Client: What part of the target does the binder cover?

Consultant: The target is an RNA-binding protein from Pseudomonadota. The site spans a stretch of beta strand, a short helical segment and the loops around them, with a mix of hydrophobic, polar and charged side chains.

Client: Here is the target sequence: MQDHRHDILEAAFPGESGRFFLSMRIGGTPDLADYGAALILDGTKTATSSPFSDYPDGRIPFAGALSVLLDGRERPVGIVETTGVETVRFRDVTEAMARAYGEGERTLAWWRREIGAWYRDKADHEGWRFSEHDAILWEWINVARRLQPGGATP

And this is the starting design, a 69-residue minibinder: MRIDADIDEEVAKRLLEIFREHLEEVERNGIVDFPDFELVRVRSKGKTRYYIVFTKDGKTQEVGRIIEE

Consultant: The predictions do not place that design on the target with any confidence. All the structures and binding effects we discuss are computed, and only experiments could confirm them.

Client: What happens with K45L, in a binder loop, together with K59R, on its fifth strand?

Consultant: The variant ranks about level with the start, which remains the working design. Neither version has a reliable placement, so there are no contacts to compare.

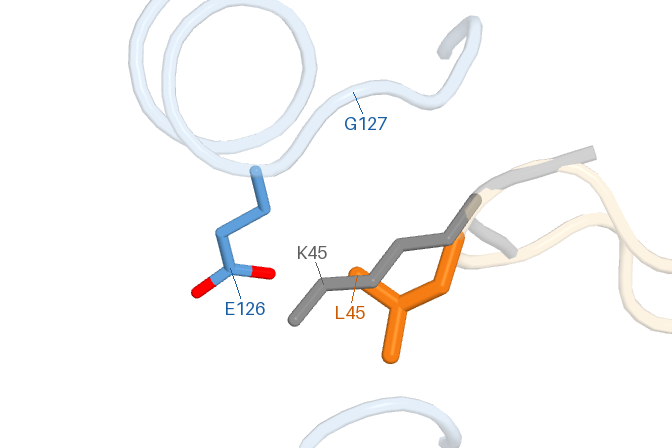
K45L near target Glu126 and Gly127, with the old side chain in gray, the new one in orange and target residues in blue. In every panel, a dashed line is a polar contact in that particular model; the text follows the consensus of the predictions, so the two can differ.

Client: And E38R, on the third strand?

Consultant: It is computed to be neutral and is not kept. Arg38 does hydrogen-bond to the backbone of target Thr87, where the glutamate had no dependable position, but that bond brings no clear advantage.

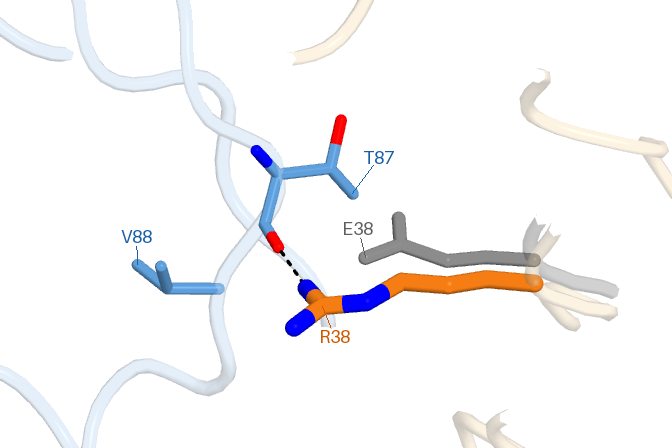
E38R with target Thr87 and Val88.

Client: How about R43V, farther along that strand?

Consultant: That ranks worse than the start. A long, charged side chain becomes short and hydrophobic, but the binder's placement is uncertain either way, so contacts cannot explain the drop.

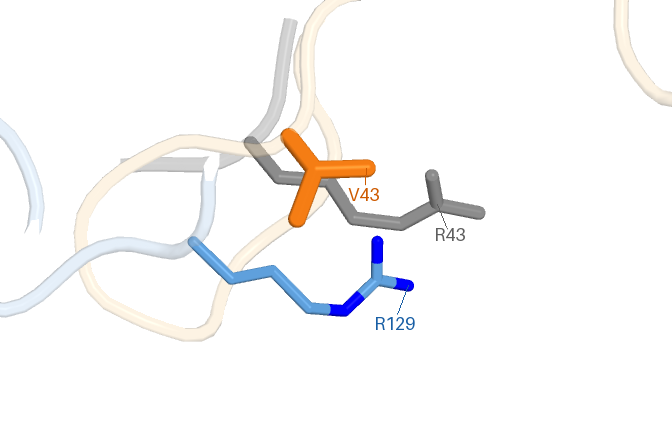
R43V beside target Arg129.

Client: What does K45Y do in the loop?

Consultant: It is computed to be unfavorable, and we stay with the start. The aromatic ring leaves the binding mode unresolved, and the structural cause of the loss is unclear.

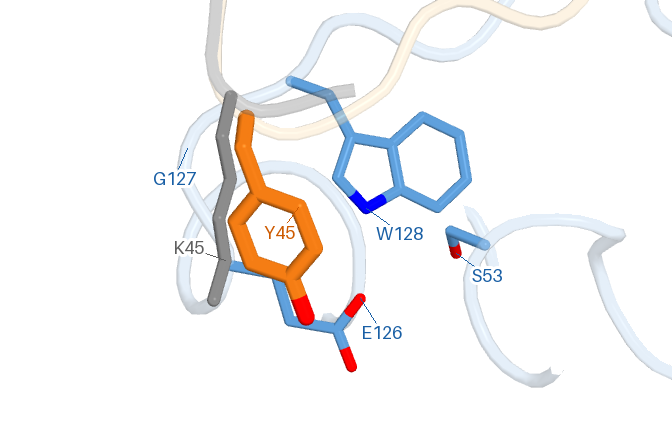
K45Y near target Ser53, Glu126, Gly127 and Trp128.

Client: And Y51R, on the fourth strand?

Consultant: This mutation is predicted to boost binding greatly, and the variant becomes the working design. The binder now has a defined placement, with Arg51 hydrogen-bonding to the backbone of target Pro56. A flexible hydrogen-bond donor plausibly suits the exposed carbonyls of that loop, though removing the bulky tyrosine ring may matter too.

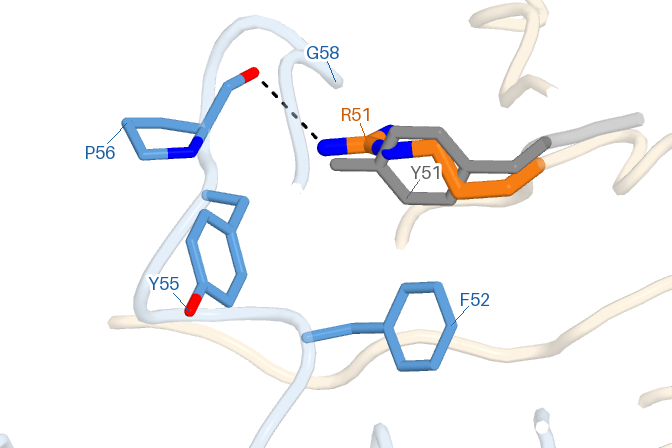
Y51R with target Phe52, Tyr55, Pro56 and Gly58.

Client: What about I31L, on the second strand?

Consultant: It ranks worse than the working design, so isoleucine stays. Ile31 nestles against target Thr87, Val88, Arg89 and Ala135 and makes a backbone hydrogen bond to Arg89. Leucine loses that bond and the Ala135 contact. Binder Val40 picks up target Phe52, but Arg51 releases Pro56, and binder Thr60 loses its backbone pairing with Val85 and its contact with Glu86. Isoleucine's branching close to the backbone probably fits this strand better.

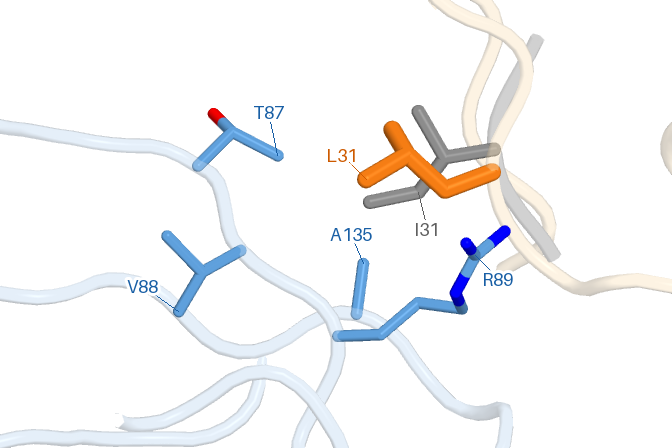
I31L against target Thr87, Val88, Arg89 and Ala135.

Client: How do V40M and R41K fare together, on the third strand?

Consultant: The pair is computed to be strongly unfavorable and is dropped. Val40 only grazes target Thr87 and Ala135, while Arg41 forms a salt bridge with target Asp134. After the mutations, the binder no longer has a reliable position. Methionine might crowd the interface, or lysine might hold the aspartate less well, but the effects cannot be separated.

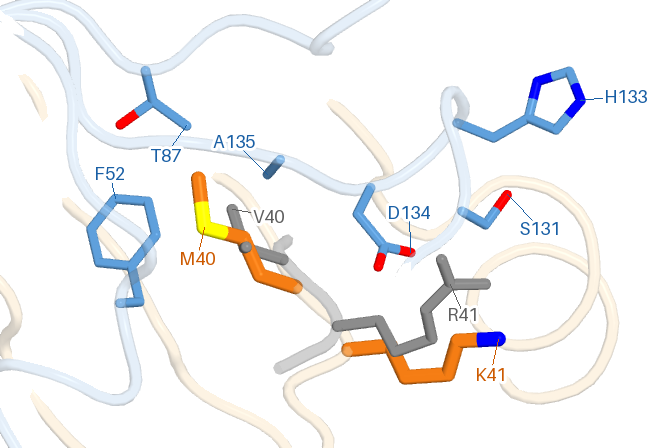
V40M and R41K among target Phe52, Thr87, Asp134 and Ala135.

Client: What comes of R43E?

Consultant: It is predicted to diminish binding sharply, so it is left out. Glutamate rests against target Trp128 just as arginine does, although binder Thr60 loses contact with Glu86. A likely problem is the negative charge placed near target Asp134.

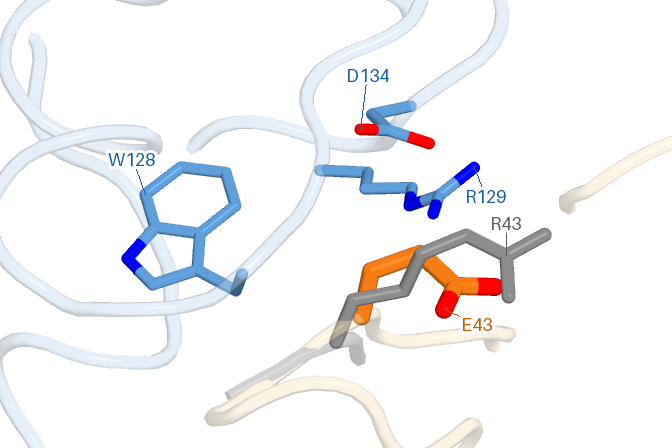
R43E with target Trp128, Arg129 and Asp134.

Client: And R43Q combined with R51H?

Consultant: That variant ranks worse and is not carried forward. Gln43 keeps the contact with target Trp128. His51 gives up the hydrogen bond to Pro56 and only brushes Phe52, while binder Arg65 takes over the Pro56 bond. With so much preserved, the contacts do not show which mutation is responsible.

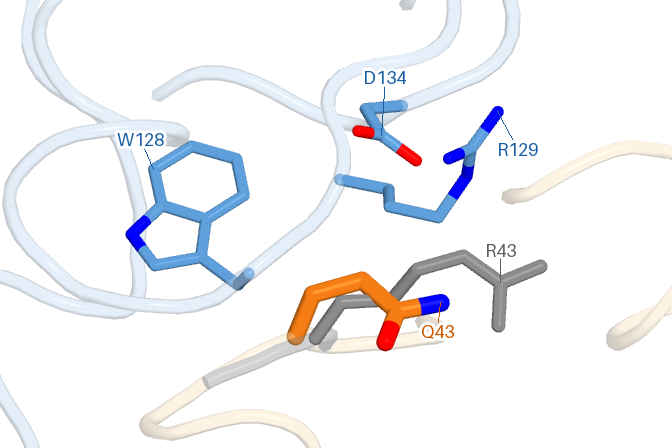
R43Q beside target Trp128, Arg129 and Asp134.

Client: What about V63T, on the fifth strand?

Consultant: The mutation is computed to be unfavorable, and valine stays. Binder Val63 lies against target Gly58 and Ile60. Threonine keeps the Ile60 contact and hydrogen-bonds to the Gly58 backbone. Elsewhere in the binder, Arg43 gains a salt bridge with Asp134, Arg51 switches from the backbone of Pro56 to that of Tyr55, and Arg65 bonds to Pro56. Since these polar gains do not pay off, I infer that the spot prefers a methyl group to a hydroxyl.

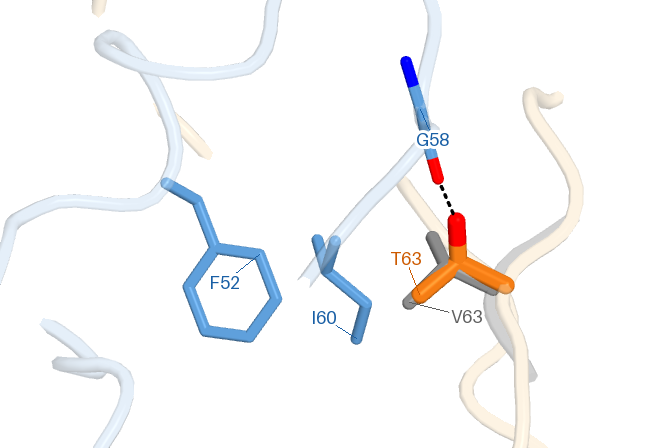
V63T with target Phe52, Gly58 and Ile60.

Client: How does K59M do, on the same strand?

Consultant: It ranks better, so Met59 joins Arg51 in the working design. Lysine barely reaches target Val85 and Glu86, whereas methionine settles against Glu86. Even an acidic residue has a nonpolar stem, and a long, uncharged side chain may cover it well.

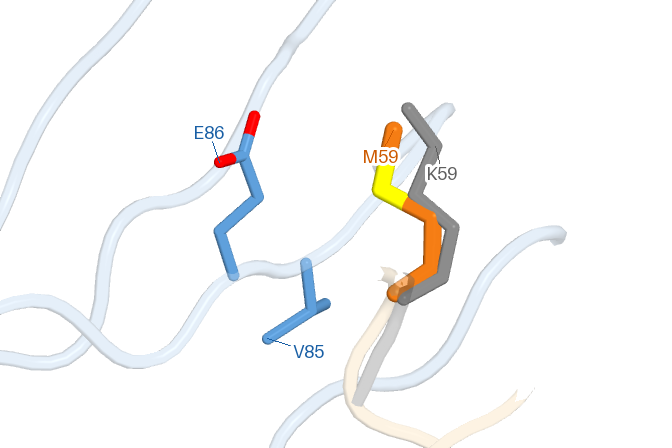
K59M next to target Val85 and Glu86.

Client: And M59S from there?

Consultant: A large loss of binding is predicted, so methionine is retained. Serine only skims target Ala63 and Val85. Both it and binder Thr60 are out of contact with Glu86, although Thr60 gains a hydrogen bond to the Val85 backbone. Serine seems too short to supply the packing methionine offers.

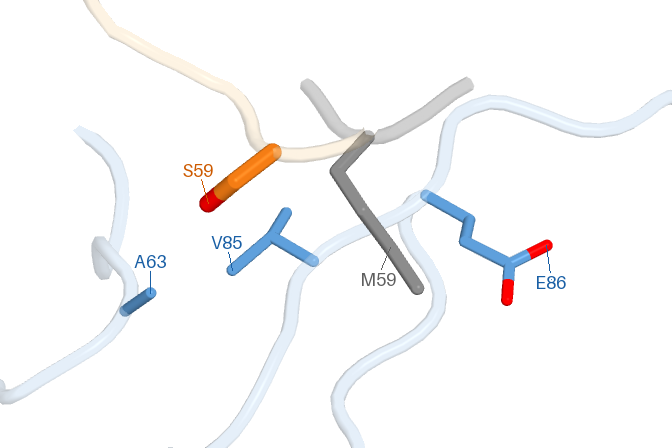
M59S near target Ala63, Val85 and Glu86.

Client: What happens with E38Q and R43H together?

Consultant: They are computed to be favorable, and both enter the working design. Glu38 hardly meets target Thr87, but glutamine hydrogen-bonds to its backbone, plausibly because an amide can donate a hydrogen where a carboxylate cannot. Arg43, by now only loosely touching target Ser53, Trp128, Arg129 and Asp134, gives way to a histidine that lies against Trp128 and hydrogen-bonds to Asp134. Binder Val40 also gains packing on Thr87, while binder Val53 loses Phe52. Neither mutation appears alone, so the credit belongs to the pair.

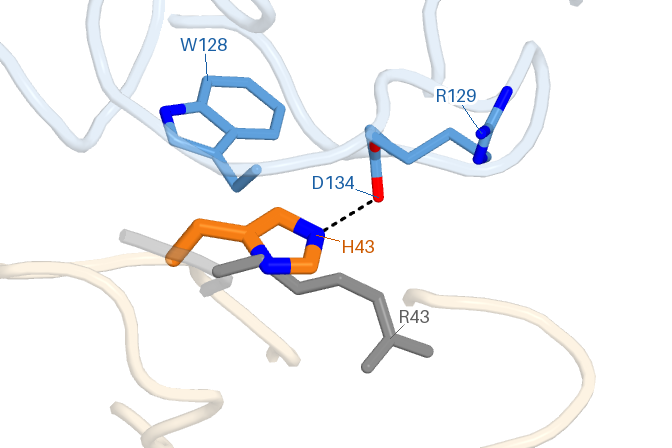
R43H with target Trp128, Arg129 and Asp134.

Client: What about T60R, on the fifth strand?

Consultant: It ranks far worse and is set aside. Binder Thr60 pairs backbone to backbone with target Val85, sits against Val85 and Glu86, and hydrogen-bonds to both the backbone and side chain of Thr87. Arginine keeps no lasting contact with the target, and Met59 loses Glu86 as well. The position apparently needs something compact.

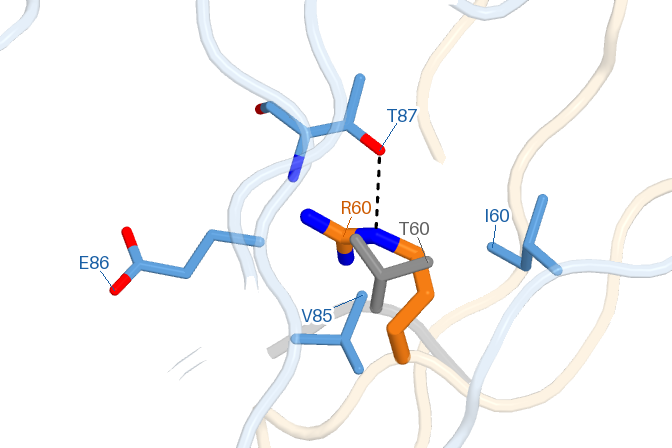
T60R beside target Ile60, Val85, Glu86 and Thr87.

Client: And T60K?

Consultant: That is predicted to diminish binding heavily, so threonine stays. Lysine retains only the packing against target Val85. Three other hydrogen bonds also go, from binder Ile31 to Arg89, Gln38 to Thr87 and Arg51 to Pro56. Binder Val40 and Val53 gain contact with Phe52, and Arg65 bonds to Pro56, which suggests the binder shifts. Neither long, basic residue reproduces threonine's close fit.

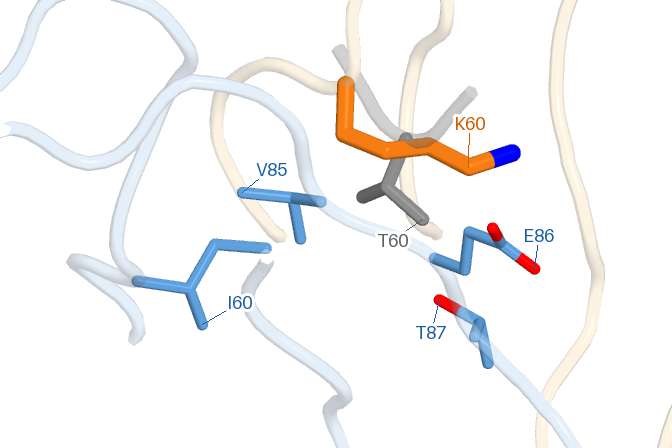
T60K beside target Ile60, Val85, Glu86 and Thr87.

Client: How does N29M fare, in the first helix?

Consultant: Predicted binding is essentially unchanged, and the working design keeps asparagine. Both residues hydrogen-bond to target Arg89 through their own backbone, which probably explains why the side chain matters little.

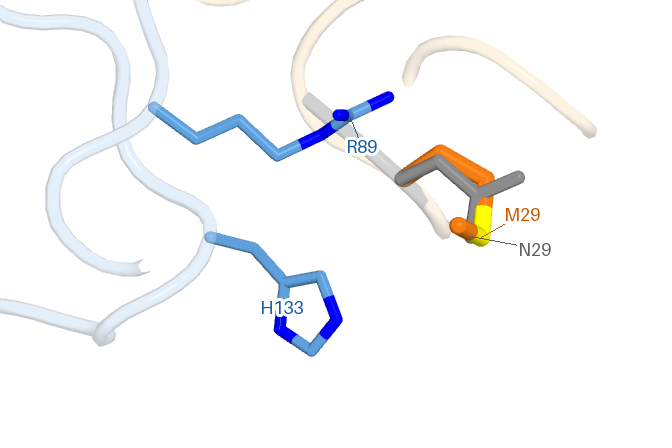
N29M near target Arg89 and His133.

Client: What about R51N?

Consultant: It ranks about the same, so arginine remains. Asn51 loses the hydrogen bond to target Pro56 and only grazes Phe52, but binder Arg65 bonds to the Pro56 backbone and leans on Gly58. That may compensate. It also suggests that the earlier gain from replacing tyrosine does not rest solely on the bond Arg51 makes.

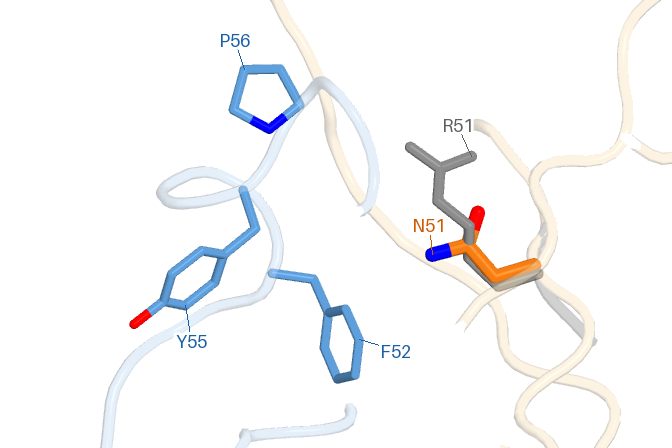
R51N with target Phe52, Tyr55 and Pro56.

Client: And I31E?

Consultant: It is computed to be highly unfavorable and is not kept. In place of Ile31's packing across target Thr87, Val88, Arg89 and Ala135 and its backbone bond to Arg89, there is no trustworthy placement at all. Burying a charge there is probably costly, even with an arginine nearby.

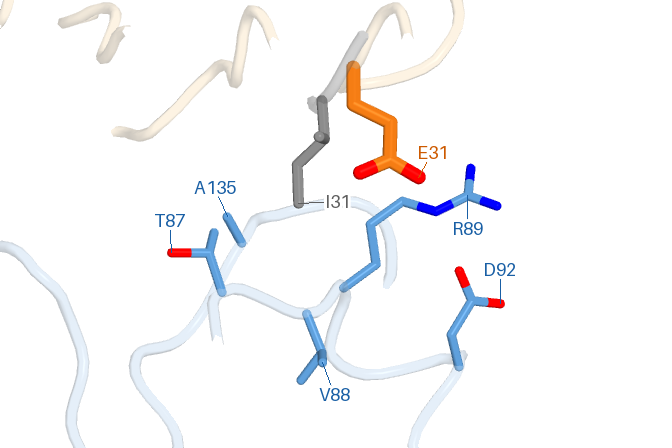
I31E among target Thr87, Val88, Arg89, Asp92 and Ala135.

Client: Which design comes out best overall?

Consultant: The working design with E38Q, R43H, Y51R and K59M. It ranks far better than the start, and its interface is predicted with confidence.

Its sequence is: MRIDADIDEEVAKRLLEIFREHLEEVERNGIVDFPDFQLVRVHSKGKTRYRIVFTKDGMTQEVGRIIEE

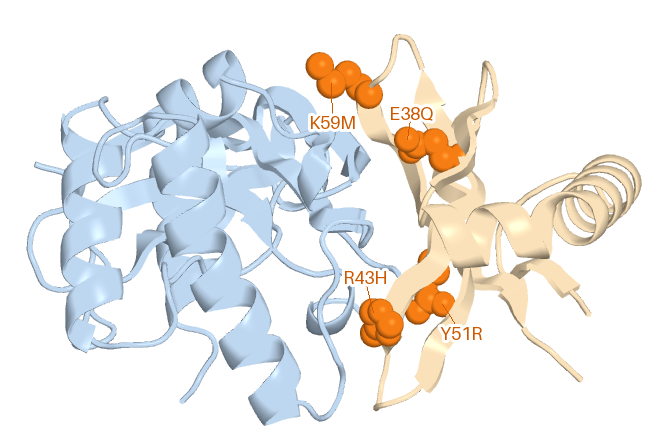
The final complex, with the target in pale blue, the binder in pale orange and the side chains that differ from the start as orange spheres.

Client: So what does this target want from a binder?

Consultant: The predictions favor a close fit along the target strand from Val85 to Arg89. Binder Thr60, small and able to hydrogen-bond, holds one end, and hydrophobic Ile31 holds the other. A long, nonpolar side chain at binder position 59 covers Glu86, while Gln38 and Val40 meet Thr87.

Around target Trp128 and Asp134, they favor His43, introduced together with Gln38, and the salt bridge from Arg41. On the other flank, binder Val63 supplies a nonpolar contact with target Gly58 and Ile60, Val42 meets Phe52, and Lys45 and Arg65 rest on Pro56 and Asp57. The Pro56 backbone accepts a hydrogen bond from Arg51, though asparagine does about as well at that position, and binder position 29 tolerates methionine.

The predictions argue against glutamate at binder positions 31 and 43, long basic residues at 60, serine at 59 and the combination of V40M with R41K. They also disfavor leucine at 31 and threonine at 63, so even a near match in size can reduce predicted binding.